The surface this binder covers is mostly helical, a hydrophobic patch rich in leucine, with aromatic side chains and a few charged and polar ones. It belongs to the N-terminal RCK domain of TrkA, a Trk system potassium uptake protein from Azorhizobium caulinodans. The binder is a nanobody that meets the patch with all three CDR loops and part of its framework.

Target sequence: AKRIIIGGGGNIGLYVAQELEKRNAAARIKVVESNRERAQAIAEGLSRSVVLHGDSLAREILDEAGVADSDTMIALTNDDRVNILSCLLAKQLGAQRILALVNEQGYAGFAHGLGIDAYV

Starting nanobody: EVQVVESGGGLVQPGGSLRLSCAASGFALSGFGNIMGWYRQAPGNQHERVAIIIFGDNTDYPDSVKGRFTISRDNAKNTGYLQMNSLKSEDTAVYYCAAFRLEPPADKYWGQGTQVTVSS

Here is the predicted structure of the unmutated complex.
Amino acid sequence: AKRIIIGGGGNIGLYVAQELEKRNAAARIKVVESNRERAQAIAEGLSRSVVLHGDSLAREILDEAGVADSDTMIALTNDDRVNILSCLLAKQLGAQRILALVNEQGYAGFAHGLGIDAYV
Amino acid sequence: EVQVVESGGGLVQPGGSLRLSCAASGFALSGFGNIMGWYRQAPGNQHERVAIIIFGDNTDYPDSVKGRFTISRDNAKNTGYLQMNSLKSEDTAVYYCAAFRLEPPADKYWGQGTQVTVSS
Repeated sequence: AKRIIIGGGGNIGLYVAQELEKRNAAARIKVVESNRERAQAIAEGLSRSVVLHGDSLAREILDEAGVADSDTMIALTNDDRVNILSCLLAKQLGAQRILALVNEQGYAGFAHGLGIDAYV
Repeated sequence: EVQVVESGGGLVQPGGSLRLSCAASGFALSGFGNIMGWYRQAPGNQHERVAIIIFGDNTDYPDSVKGRFTISRDNAKNTGYLQMNSLKSEDTAVYYCAAFRLEPPADKYWGQGTQVTVSS
């Protein structure tokens, strides 16, 4: 069973969580969302995933999400800097694989130099 | 002008120790979106990442150096360090300090390198 942590519960984060739920019944998904109202709203759109209200750049929140035992951390906020930094923090905490959405192509090169799989 | 400059390389016997320094100017190493790293390149090989440090002094290392190398920084001196212990002949390389500034416009800066040679 894959344990997946998603940073960011915006449109992209919600969509990815929903698709993972549909395509992989054994996947265990947690979504970290910093906005309280959005965290509550997206929890209603997910059938099995746990939504945590918190900052994906806070060690205590990533610990609560179980990053140390996770197979993959996927950063999907709308801020490329947050995505890169939260992935690096997750890696330090024990995530096996770290993936980040980057909106600017230049960040993809930076991310790969830092050991992050980057997607535009 | 943003730059990083390495120093502290030299010849050392197997099992020995060496500390490299990376003096930064034009930006603060402790800045939230600023990442400092150490990379190395042996003749004929690609750059290998050996250490990174981000906000909150969170660090990451590949297995090849974990437990032997320690990255750190002194914010008051705006200087980063790589403490290398238990050196092996395979650690012989030119070592580069790199800074990644994530504030737009994002950019990366490399030093000119310092030679480390581990030989009997």

All structures and outcomes here are computed rather than measured, with each effect reflecting how a predicted interface is rated. Residues are numbered sequentially along each chain, not by an antibody scheme. Each mutant is made from the best design so far and compared with it.

## Proline at 55

What comes of changing the binder's phenylalanine 55 to proline in CDR2?

The mutant ranks far lower than the starting design. Phe55 rests against the target's Leu57 and Leu85, whereas with proline the binder has no reliably predicted position on the target. Proline lacks the reach of an aromatic ring and restricts the backbone, and either property could account for the loss. Phenylalanine stays.

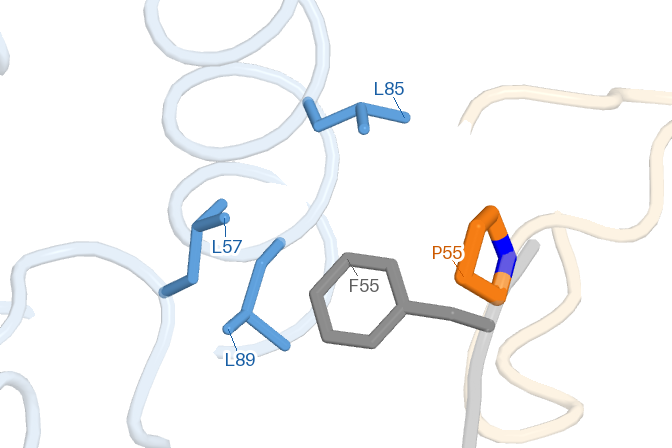
Phenylalanine 55 to proline, with the old side chain in gray, the new one in orange, and the target's Leu57, Leu85 and Leu89 in blue. Dashes in these pictures mark polar contacts in a single prediction; the description keeps to bonds found in a majority of the models.

## Tyrosine at 59

How does the binder fare with threonine 59 to tyrosine, also in CDR2?

This substitution is computed to be strongly unfavorable and is dropped. Thr59 only grazes the target's Gln92, and the mutant complex is too uncertain for its contacts to be read. So faint an original contact does not explain so large a fall.

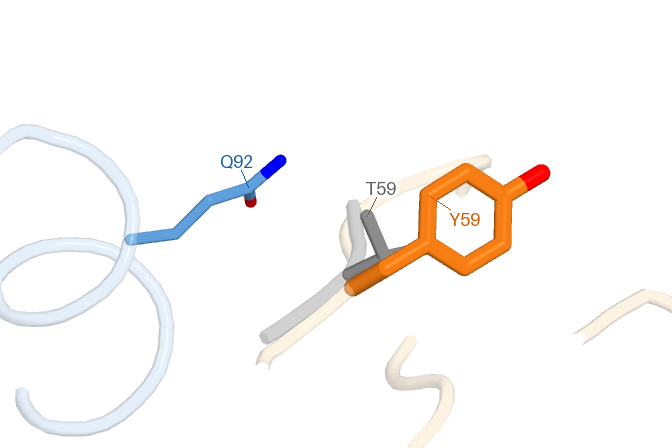
Threonine 59 to tyrosine, shown with the target's Gln92.

## Valine at 102

In CDR3, what is the effect of changing leucine 102 to valine?

The design ranks far lower, so leucine is retained. Leu102 nestles among the target's Arg81, Ile84, Leu85 and Phe110, and its backbone forms a hydrogen bond with the target's Tyr107. With valine, no dependable arrangement emerges. Valine is also hydrophobic, but it is shorter and branches closer to the backbone, so it may be unable to fill the same space.

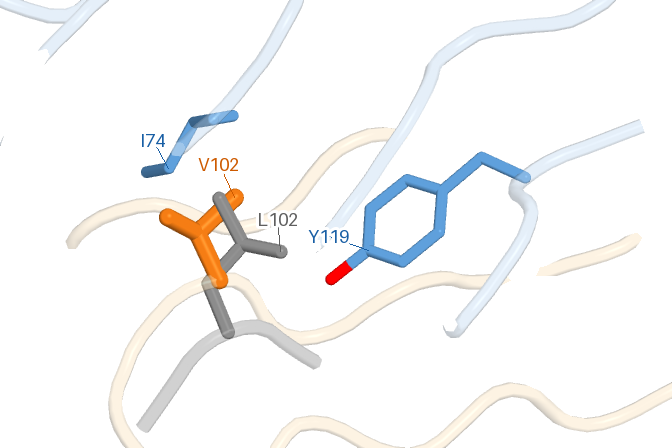
Leucine 102 to valine, with the old binder laid onto the new pose and the target's Ile74 and Tyr119 drawn.

## Lysine at 59

What happens when threonine 59 to lysine puts a positive charge in CDR2?

The result is computed to be highly unfavorable, and the starting design remains the best design so far. Where threonine brushed the target's Gln92, lysine leaves the placement of the whole binder in doubt. Since tyrosine and lysine both fare poorly, the beta-branched threonine may be supporting the nanobody's local structure, though the contacts cannot establish this.

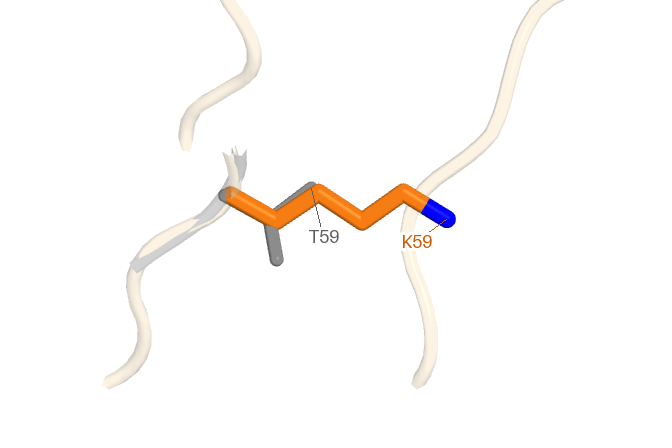
Threonine 59 to lysine, with the old binder laid onto the new pose and no target residue near enough to draw.

## Tryptophan at 102

Where does leucine 102 to tryptophan, a larger side chain in CDR3, place the design?

It ranks far below the starting design and is set aside. Leucine's fit against the target's Arg81, Ile84, Leu85 and Phe110 gives way to a complex that cannot be modelled with confidence. Taken with the valine mutant, this suggests that hydrophobicity alone is not enough here, and that size and shape matter too.

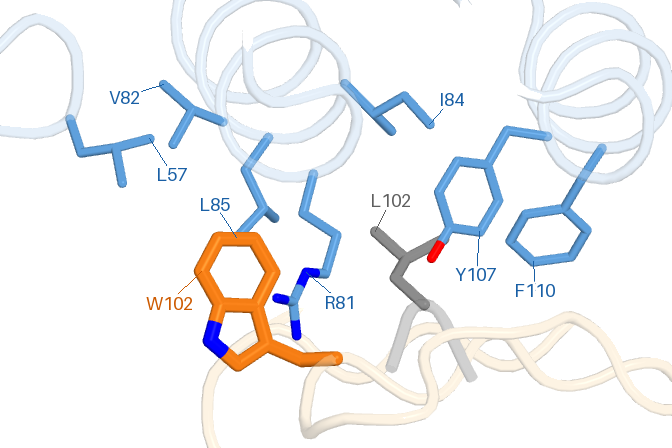
Leucine 102 to tryptophan, shown with the target's Leu57, Arg81, Val82, Ile84, Leu85, Tyr107 and Phe110.

## Tyrosine at 55

What does a hydroxyl group do when it is added by changing the binder's phenylalanine 55 to tyrosine?

This mutant ranks far higher and becomes the best design so far. Tyr55 keeps the ring's contacts with the target's Leu57 and Leu85 and adds a hydrogen bond to the backbone of that same Leu57. The likely advantage is a directional anchor gained at no cost in packing. Even a hydrophobic target residue has polar backbone atoms that a binder can use.

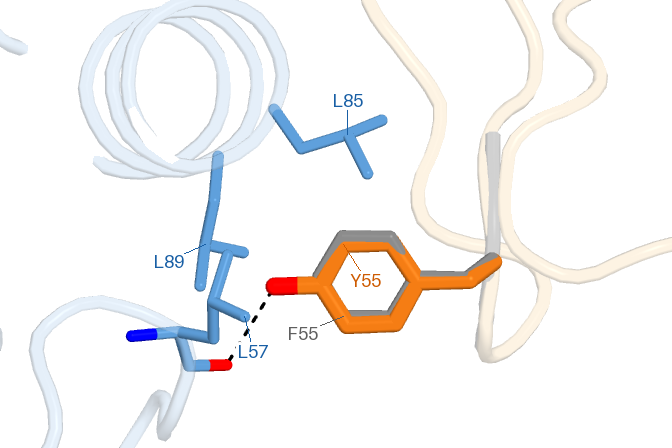
Phenylalanine 55 to tyrosine, shown with the target's Leu57, Leu85 and Leu89.

## Valine at 52

With Tyr55 carried forward, how does isoleucine 52 to valine in CDR2 turn out?

Removing this one carbon is computed to be very unfavorable, and isoleucine stays. In the best design so far, Ile52 only skims the target's Leu114, while Val52 sits against it. The binder's Asn58 and Pro104 also gain contacts with the target's Gln92 and Arg81, respectively, and its Asp60 forms a salt bridge with the target's Lys91. These gains leave the fall unexplained, and they show that a model with more contacts can still rank lower.

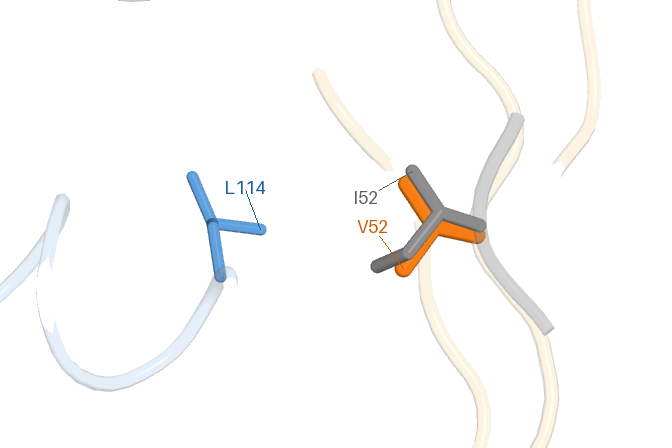
Isoleucine 52 to valine, shown with the target's Leu114.

## Valine at 55

What follows from changing the binder's tyrosine 55 to valine?

The mutant ranks much lower, so Tyr55 is kept. Tyrosine lies against the target's Leu57 and Leu85 and bonds to the Leu57 backbone, but the valine mutant has no trustworthy docking position. Valine and proline are both short and nonaromatic, which suggests that this position needs a ring large enough to reach those leucines.

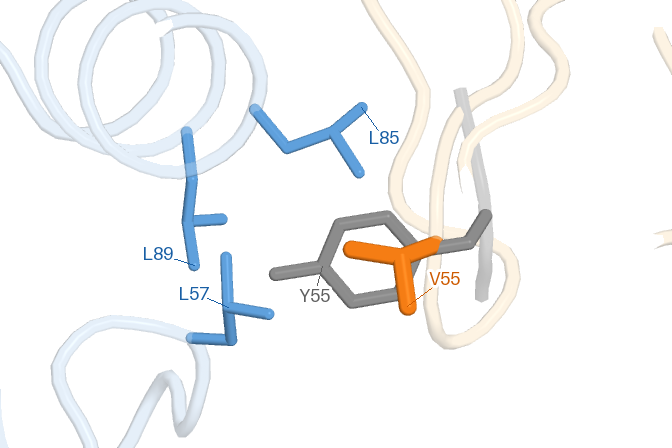
Tyrosine 55 to valine, shown with the target's Leu57, Leu85 and Leu89.

## Tyrosine at 59 alongside Tyr55

How does threonine 59 to tyrosine fare in a binder that now carries Tyr55?

It is again computed to be unfavorable, though by a smaller margin, and threonine remains. Old and new side chains alike make only glancing contact with the target's Gln92. Elsewhere, the binder's Ile52 gains a contact with the target's Leu88 as its Ile35 loses one, and its Asn58 meets the target's Gln92. The ring thus adds bulk without adding an interaction of its own. Tyr55 may be what lets the complex keep a defined arrangement this time.

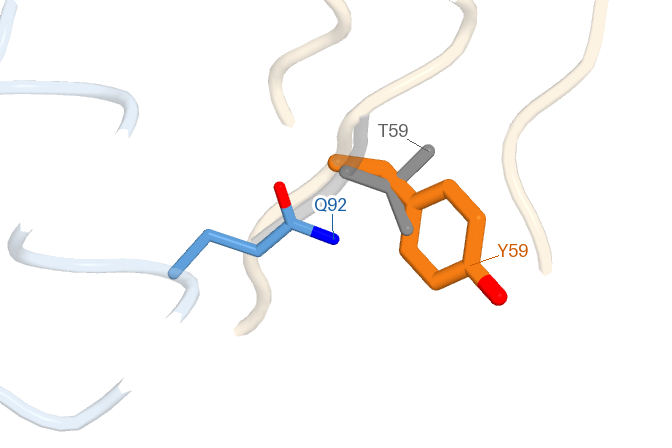
Threonine 59 to tyrosine, drawn with Gln92 of the target.

## Aspartate at 102

What does leucine 102 to aspartate, a negative charge in CDR3, do to the design?

It ranks far lower and is discarded. In the best design so far, Leu102 is surrounded by the target's Arg81, Ile84, Leu85, Tyr107 and Phe110, with its backbone bonded to Tyr107. With aspartate, the predicted placement becomes unreliable. Although the target's Arg81 offers an opposite charge, the site is largely nonpolar, and burying a carboxylate there is probably costly.

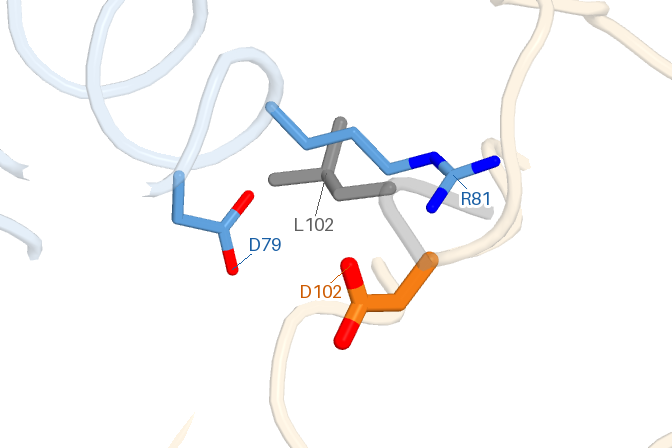
Leucine 102 to aspartate, with the old binder laid onto the new pose and the target's Asp79 and Arg81 drawn.

## Threonine at 60

How does the design respond when aspartate 60 to threonine removes a charge from CDR2?

The substitution is computed to be favorable, and Thr60 joins Tyr55 in the best design so far. Asp60 hardly reaches the target's Lys91 and Gln92, whereas Thr60 settles against both. Threonine has a methyl group and sheds water more easily than aspartate, which may suit it to lying along the carbon stems of these long polar side chains.

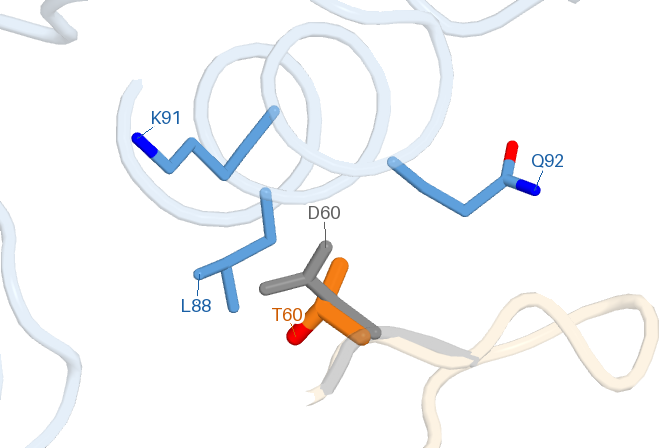
Aspartate 60 to threonine, shown with the target's Leu88, Lys91 and Gln92.

## Aspartate at 103

What is the effect of shortening a CDR3 side chain with glutamate 103 to aspartate?

The ranking is essentially unchanged, and Glu103 stays. Either acid forms a salt bridge with the target's Arg81, probably because the long, flexible arginine can adjust to both. The binder's Ile54 loses its contact with the target's Leu85, with no evident net cost.

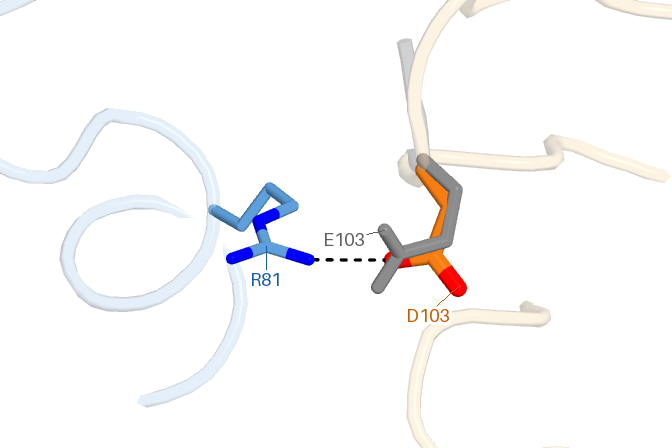
Glutamate 103 to aspartate, shown with the target's Arg81.

## Alanine at 107

Further along CDR3, what comes of changing the binder's aspartate 107 to alanine?

This mutant ranks about level with the best design so far and is not carried forward. Both side chains lie at the very edge of contact with the target's Phe110. The position appears peripheral, so removing its charge makes little difference to the modelled interface.

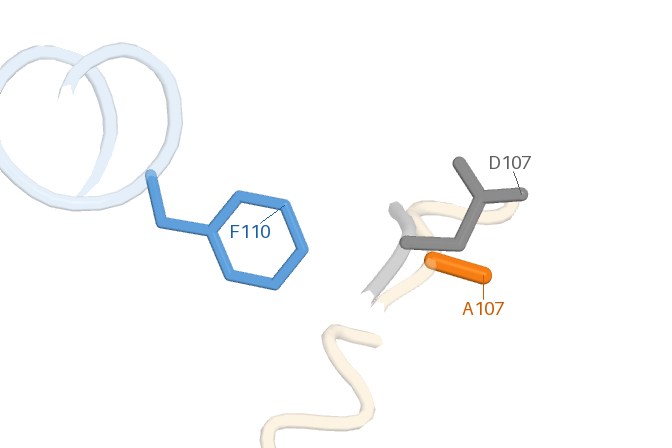
Aspartate 107 to alanine, shown with the target's Phe110.

## Proline at 106

How does alanine 106 to proline in CDR3 affect the binder?

It ranks slightly higher and is kept. Ala106 contacts the target's Tyr107 and Phe110, while proline lies against the target's Gly106 and Tyr107. Hydrogen bonds also appear from the binder's Arg49 and Lys108 to the target's backbone at His112 and Gly109, respectively. Proline may steady the loop in a useful shape, although so small a gain is hard to assign to any one contact.

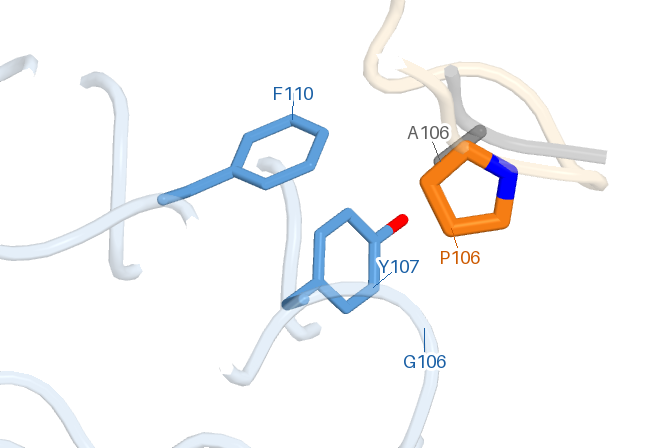
Alanine 106 to proline, shown with the target's Gly106, Tyr107 and Phe110.

## The resulting design

The best design overall combines phenylalanine 55 to tyrosine, aspartate 60 to threonine and alanine 106 to proline. It ranks far higher than the start, and its interface is predicted with confidence.

Its sequence: EVQVVESGGGLVQPGGSLRLSCAASGFALSGFGNIMGWYRQAPGNQHERVAIIIYGDNTTYPDSVKGRFTISRDNAKNTGYLQMNSLKSEDTAVYYCAAFRLEPPPDKYWGQGTQVTVSS

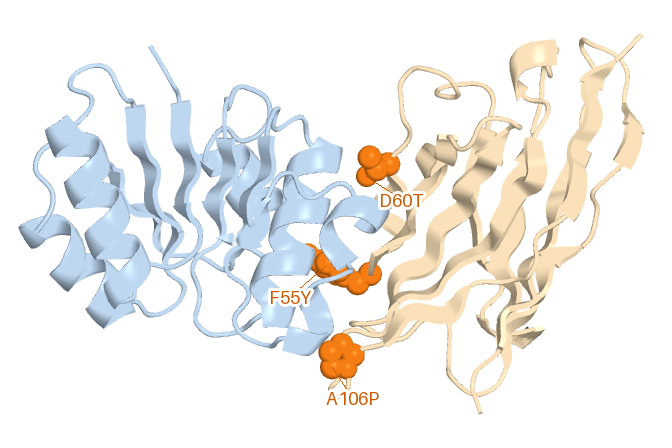
The whole final complex, with the target in pale blue, the binder in pale orange and the side chains that differ from the start as orange spheres.

## What this target wants

The predictions favor broad hydrophobic coverage. The binder's Phe32, Ile35, Ile54 and Tyr55 together cover the target's Leu57, Leu85, Leu88, Leu89 and Leu114, while its Phe100 and Leu102 both meet the target's Phe110. Hydrogen bonds to the target's backbone, from the binder's Tyr39, Arg49, Tyr55 and Lys108, accompany this packing.

Among the binder positions tested, 55 and 102 give the clearest chemical lessons. Position 55 favors an aromatic ring, especially tyrosine with its added hydrogen bond, and 102 favors leucine over the smaller, larger and charged alternatives tried. Either acid at 103 pairs with the target's Arg81. Proline at 106 helps slightly, and threonine is preferred to aspartate at 60, although Thr60 is not among the main contacts of the final model.

The predictions argue against short side chains at 55, against valine, tryptophan or aspartate at 102, and against treating a lightly contacting residue as free to change. The binder's Asp107 tolerates alanine, but every replacement tried for its Ile52 and Thr59 ranks lower, however little they touch the target.